Client: My target is ribosome-binding factor A from Thermodesulfobacteriota: MGIGYKRTVRVGDLILREISQMIIKGEIKDPRVSSVVLTGIKVTDDLSLARVYFTVMSDGIGKEEALIGLQSATGFIKRELWKRLGIKRIPDLRFEFDTVLEEGYRIDELIKGIKVE

The starting nanobody is: EVQLVESGGRLVRTGGSLRLSCAASGYDFSLFVIGWFRQAPGKEREVVAAILVIVGLTWYADSVKGRFTISRDNAKNTVYLQMNSLKPEDTAVYYCARLGWGGFGSKEESDYEYWGQGTQVTVSS

Computed backbone of the complex, before any changes:
Amino acid sequence: MGIGYKRTVRVGDLILREISQMIIKGEIKDPRVSSVVLTGIKVTDDLSLARVYFTVMSDGIGKEEALIGLQSATGFIKRELWKRLGIKRIPDLRFEFDTVLEEGYRIDELIKGIKVE
Amino acid sequence: EVQLVESGGRLVRTGGSLRLSCAASGYDFSLFVIGWFRQAPGKEREVVAAILVIVGLTWYADSVKGRFTISRDNAKNTVYLQMNSLKPEDTAVYYCARLGWGGFGSKEESDYEYWGQGTQVTVSS
């Protein structure tokens, strides 16, 4: 039974929850993140880095614009996480597009004009 | 505490249908990926379907595509697996699980942190 492993999963769950709520409630004031949906997270064992996976709804902003918006909002997001979670150090945030959905979008060109969901 | 509870497993005849339920609690249901896995006697657990609950995006293993449908009911914090055209090879203990690491494309048993107790599905000829 690994105590450190449980802590990193729990910290990841909390980070994912809080960032998702910020996006859903419109608390991030950058329109490029308005269609972002978080799909998962992976936090390093030393809690120094959180890799946050995301997708963009098919009728929203493109993945490149969404990434730029998330990156530009990182300072705000980290400050909010620090306030809400009360942990001594917030991991560095690395936002990454979920590649499964990217592969699905590339296949969709055979069905012209139909959104991939 | 995160809990997942499967139900609905039973004996059915080849060609029959069955719906499994996975009731989830202890976390924000809509924010996480839920997968269905199965383990046949003497085999490793294998993923059969998954859903990104917040948007309803799904995927299926090739062996069940077209026969199984995963869905959710956010009001009940429940994920379903509708299994149609059942075959004896579908006989297994079915588990629901919540993703712990990675993103929607994570398909390995080790990527899932929280597991239900399993429900037995038996398909007779």

How does it sit?

Consultant: All structures and binding outcomes here are computed predictions, not measurements. Numbering runs sequentially along each chain, not by an antibody scheme.

In CDR1, Asp28, Leu31 and Phe32 lie against the target helix bearing Asp13, Leu16, Arg17 and Ser20. CDR2 brings aliphatic side chains to target Ile24, Val37, Thr39, Met57 and Leu101. CDR3 reaches from target Tyr5, Val9 and Asp13 across the Ile41 strand to Asp98.

Client: What verdict would you give the binder mutation p.Phe32Lys?

Consultant: Unfavourable; predicted binding goes down. The CDR1 ring rests on target Asp13 and Leu16, while the mutant has no reliable pose. Lysine might pair with the aspartate, but nonpolar cover for Leu16 seems to matter more.

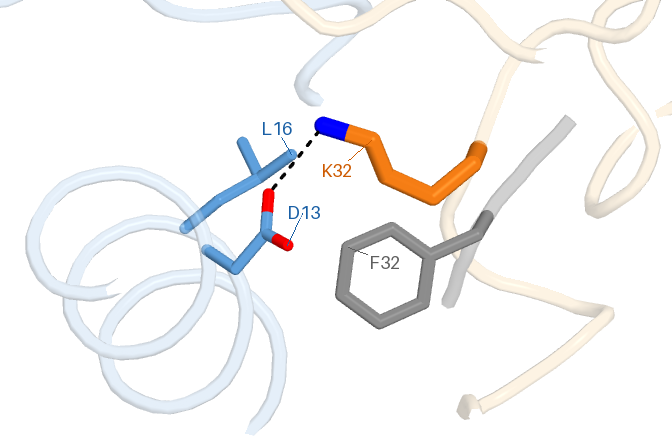
The p.Phe32Lys site, with the old side chain gray, the new one orange, and target Asp13 and Leu16 blue. These views use one predicted model apiece and draw its polar contacts as dashes; some don't hold up in repeat predictions, and the text doesn't count them.

Client: Does p.Trp101Leu raise, lower or preserve binding?

Consultant: It is predicted to lower it. In CDR3, Trp101 touches target Tyr5, Val9 and Lys42. The leucine mutant cannot be placed confidently, perhaps because a smaller, branched side chain poorly replaces a flat ring.

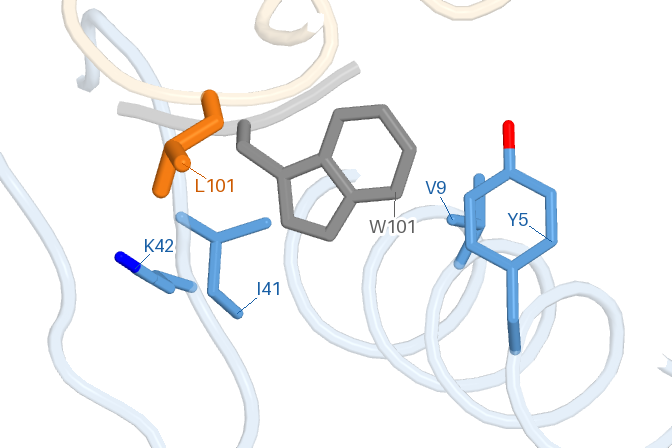
p.Trp101Leu overlaid on the earlier pose, near target Tyr5, Val9 and Lys42.

Client: How would p.Arg98Gly affect complex formation?

Consultant: It is predicted to be disfavoured. CDR3's Arg98 forms a salt bridge with target Asp13. Glycine removes the positive partner, and no dependable arrangement emerges.

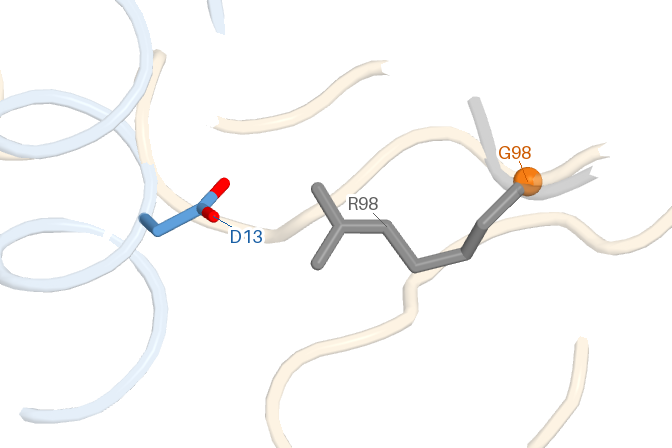
p.Arg98Gly overlaid on the earlier pose, near target Asp13.

Client: Your verdict on p.Gly102Asp?

Consultant: Unfavourable; modelled binding falls. Gly102 in CDR3 makes a backbone-to-backbone hydrogen bond with target Ile41. The mutant's placement is uncertain, but so close an approach to a strand probably leaves little room for a side chain.

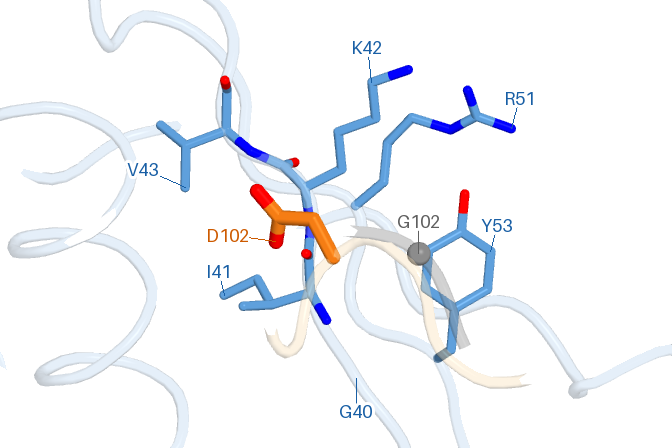
p.Gly102Asp overlaid on the earlier pose, near target Gly40, Ile41 and Lys42.

Client: Does p.Gly105Ser raise, lower or preserve binding?

Consultant: It raises predicted binding. This CDR3 glycine only grazes target Asp98 and Val100, whereas serine hydrogen-bonds to Asp98 and rests against Val100. A small hydroxyl group plausibly suits the nearby carboxylate. This mutant replaces the start as the reference, the best design so far, on which mutations are made and judged.

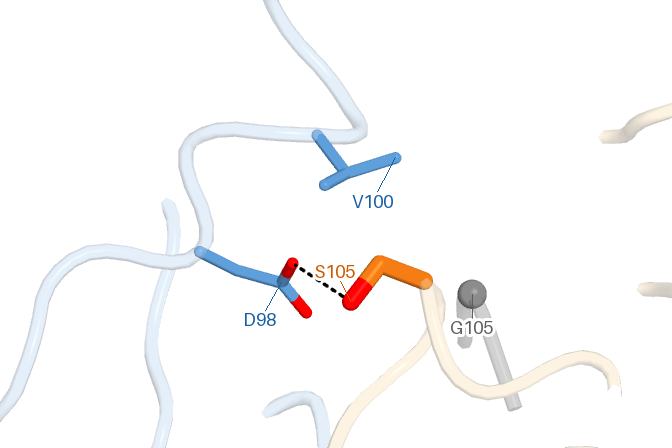
p.Gly105Ser beside target Asp98 and Val100.

Client: What do you predict for complex formation with p.Leu99Asp?

Consultant: It should be strongly disfavoured. CDR3's Leu99 merely brushes target Thr39, yet the mutant has no convincing pose. That contact doesn't explain so large a loss; leucine may support the loop's shape.

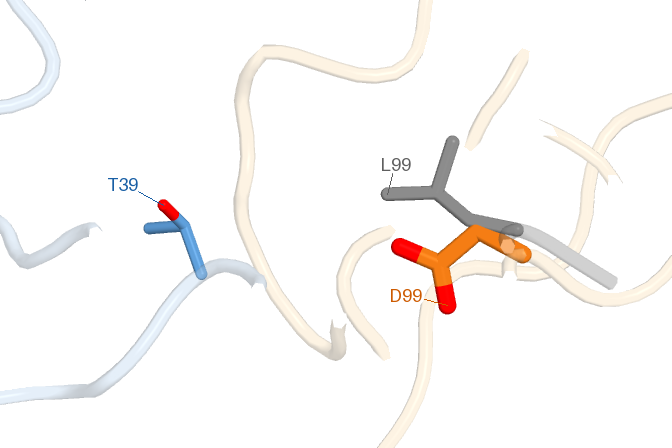
p.Leu99Asp overlaid on the earlier pose, near target Thr39.

Client: How would you judge p.Trp101Glu?

Consultant: Very unfavourable; expected binding drops sharply. In the reference, the tryptophan lies against target Thr8, Val9, Lys42 and Val43. Glutamate leaves the docking unresolved, suggesting that an opposite charge near Lys42 cannot replace the ring's broad surface.

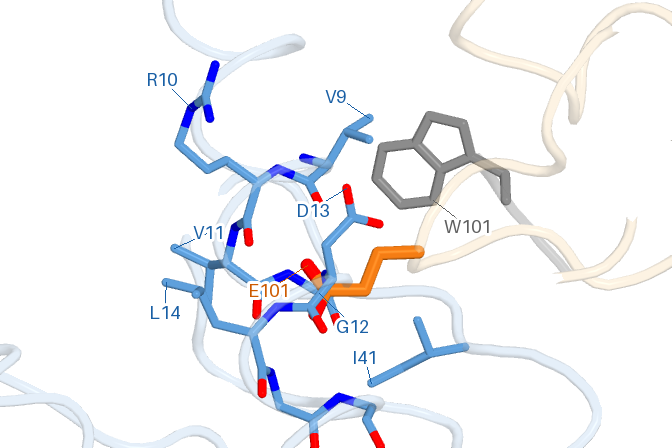
p.Trp101Glu overlaid on the earlier pose, near target Val9, Asp13 and Ile41.

Client: Is binding raised, lowered or preserved by p.Arg98Phe?

Consultant: Greatly lowered, in the prediction. Phenylalanine offers bulk but cannot form the salt bridge to target Asp13, and no trustworthy pose results. Size alone appears insufficient.

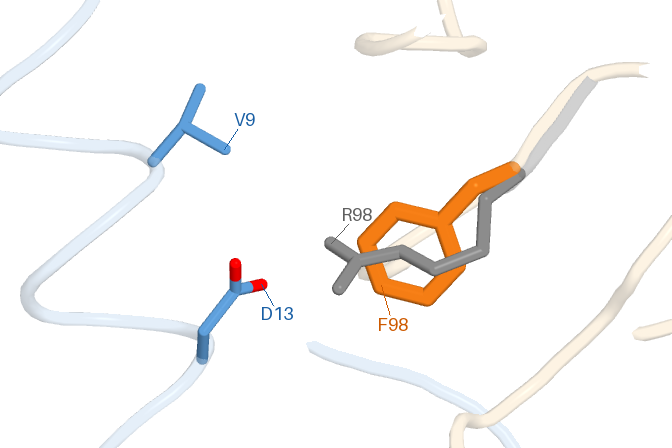
p.Arg98Phe overlaid on the earlier pose, near target Val9 and Asp13.

Client: What would p.Arg98Glu do to complex formation?

Consultant: It is predicted to be heavily disfavoured. An acid replaces the partner of target Asp13, and the binder finds no settled position. Repulsion is plausible, though what glycine, phenylalanine and glutamate share is the missing positive charge.

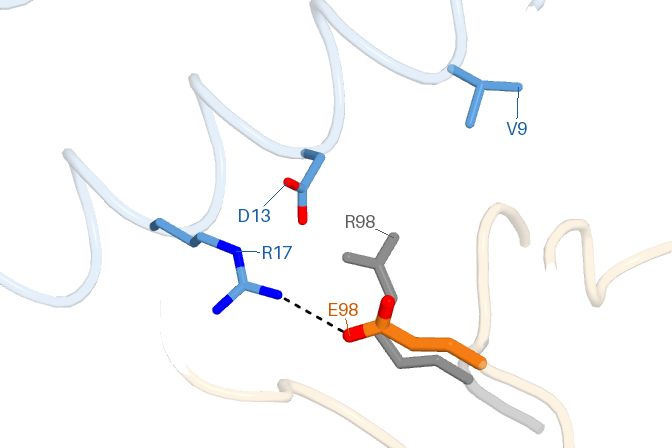
p.Arg98Glu with target Val9, Asp13 and Arg17.

Client: What is the verdict on p.Leu52Tyr?

Consultant: Very unfavourable; computed binding falls steeply. CDR2's Leu52 sits against Thr39 on a target strand. The mutant lacks a credible pose, possibly because the longer, rigid ring cannot fit there.

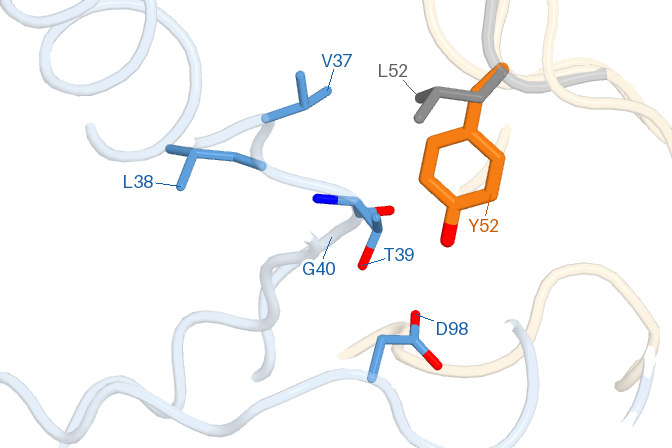
p.Leu52Tyr overlaid on the earlier pose, near target Val37, Thr39 and Asp98.

Client: Does p.Gly102Arg raise, lower or preserve binding?

Consultant: It lowers predicted binding greatly. The reference's backbone bond to target Ile41 gives way to an uncertain placement. Since both charges do poorly here, the likely requirement is glycine's compactness or backbone freedom.

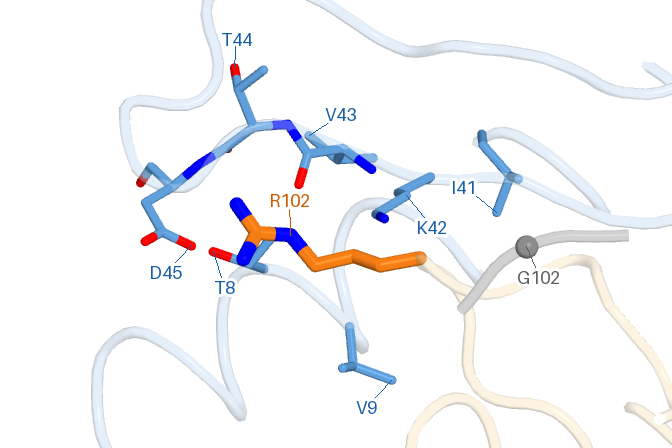
p.Gly102Arg overlaid on the earlier pose, near target Ile41, Lys42 and Val43.

Client: Predict the effect of p.Trp101Tyr on complex formation.

Consultant: It is expected to be favoured, and the mutation joins Ser105 in the reference. Of tryptophan's contacts with target Thr8, Val9, Lys42 and Val43, tyrosine keeps only Lys42, and the pose shifts. Binder Leu57 and Phe104 leave target Leu101 for Ile107 and Val100 respectively, while binder Ser105 loses its packing against Val100.

Given the leucine and glutamate results, an aromatic ring seems important. The smaller ring may allow better overall seating, as its own contacts don't explain the gain.

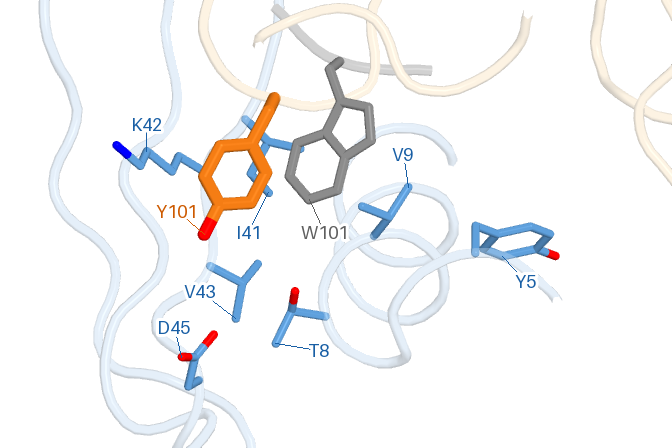
p.Trp101Tyr with target Thr8, Val9, Lys42 and Val43.

Client: What verdict does p.Phe104Leu get?

Consultant: Very unfavourable; predicted binding goes far down. CDR3's Phe104 contacts target Thr39 and Val100, and its backbone hydrogen-bonds to Asp98. Leucine keeps all this and adds packing and a backbone bond to target Tyr105. The contacts therefore don't account for the loss; perhaps the ring fills the space better.

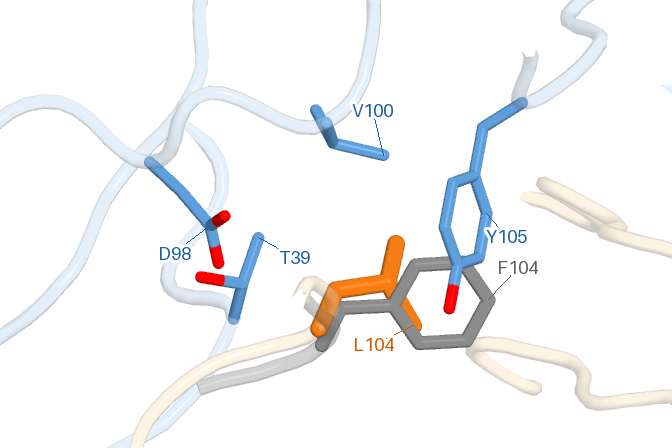
p.Phe104Leu with target Thr39, Asp98, Val100 and Tyr105.

Client: Would p.Ser105Gly raise, lower or preserve binding?

Consultant: Lower it, by prediction. Glycine keeps the backbone hydrogen bond to target Asp98 but loses the side-chain one. The pose shifts and binder Tyr101 gains contact with target Val9, which apparently doesn't make up for the hydroxyl.

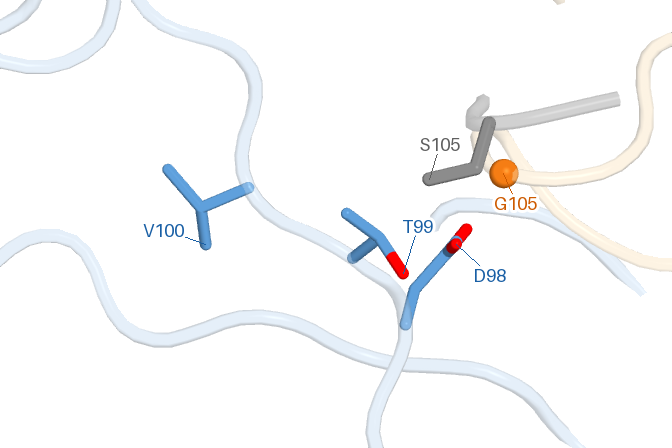
p.Ser105Gly beside target Asp98, Thr99 and Val100.

Client: How does complex formation respond to p.Ser105Phe?

Consultant: It is predicted to be strongly disfavoured. Serine holds target Asp98 through both backbone and side chain, whereas this mutant has no well-defined pose. Phenylalanine lacks the hydroxyl and may also crowd the site.

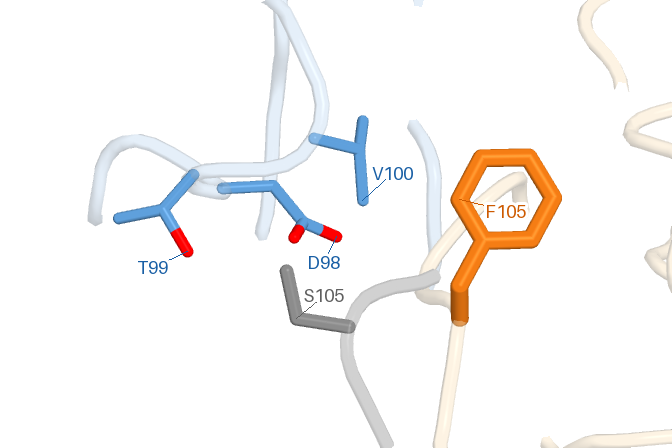
p.Ser105Phe overlaid on the earlier pose, near target Asp98, Thr99 and Val100.

Client: Your verdict on p.Glu113Ala?

Consultant: Favourable; modelled binding goes up, and the reference takes on this mutation. CDR3's Glu113 touches target Tyr5 and Val9, and alanine keeps only Val9. The glutamate's salt bridge to target Lys6, present at the start, is already absent before this mutation, so alanine may spare the cost of partly burying an unpaired charge.

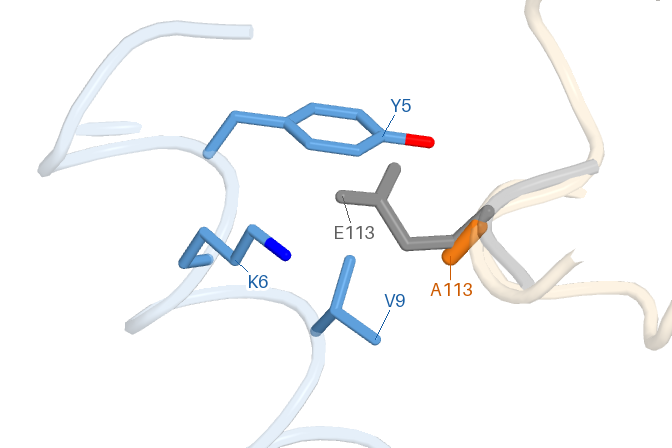
p.Glu113Ala with target Tyr5, Lys6 and Val9.

Client: Does p.Lys107Arg raise, lower or preserve binding?

Consultant: It roughly preserves predicted binding. CDR3's Lys107 has no consistent target contact, while arginine packs against and hydrogen-bonds to target Tyr105. The cost of ordering a flexible side chain may offset those contacts. The reference keeps lysine.

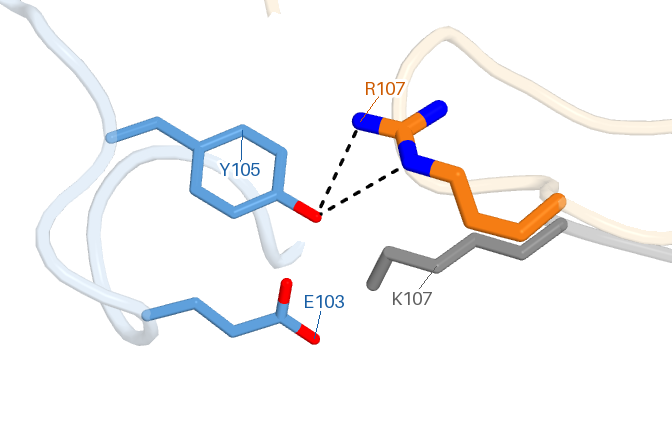
p.Lys107Arg with target Glu103 and Tyr105.

Client: Which design is best overall?

Consultant: The one carrying p.Trp101Tyr + p.Gly105Ser + p.Glu113Ala. It is predicted to bind far better than the start, with moderate confidence in its modelled interface.

Its sequence is: EVQLVESGGRLVRTGGSLRLSCAASGYDFSLFVIGWFRQAPGKEREVVAAILVIVGLTWYADSVKGRFTISRDNAKNTVYLQMNSLKPEDTAVYYCARLGYGGFSSKEESDYAYWGQGTQVTVSS

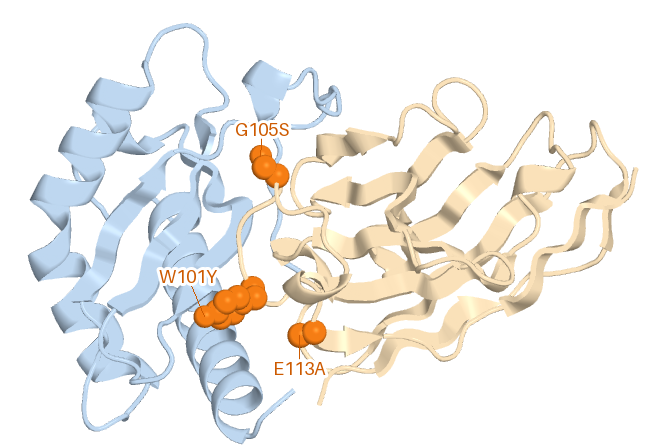
The whole final complex, with the target pale blue, the binder pale orange and side chains that differ from the start as orange spheres.

Client: What does this target want from a binder?

Consultant: Along its helix, the predictions favour binder Arg98 opposite target Asp13, with Phe32 covering target Leu16. Along its strand, they favour binder Leu52 against Thr39, Gly102 bonded to Ile41, and an aromatic residue at 101, preferably tyrosine, against Lys42. Near target Asp98, they prefer the binder's Phe104 ring and small Ser105 hydroxyl. Alanine suffices at binder position 113, beside target Val9.

They argue against removing the binder's positive charge at 98, introducing the charges tried at 32, 99, 101 and 102, placing bulky rings at 52 or 105, and swapping the rings at 101 or 104 for leucine. Extra contacts alone do not ensure better predicted binding.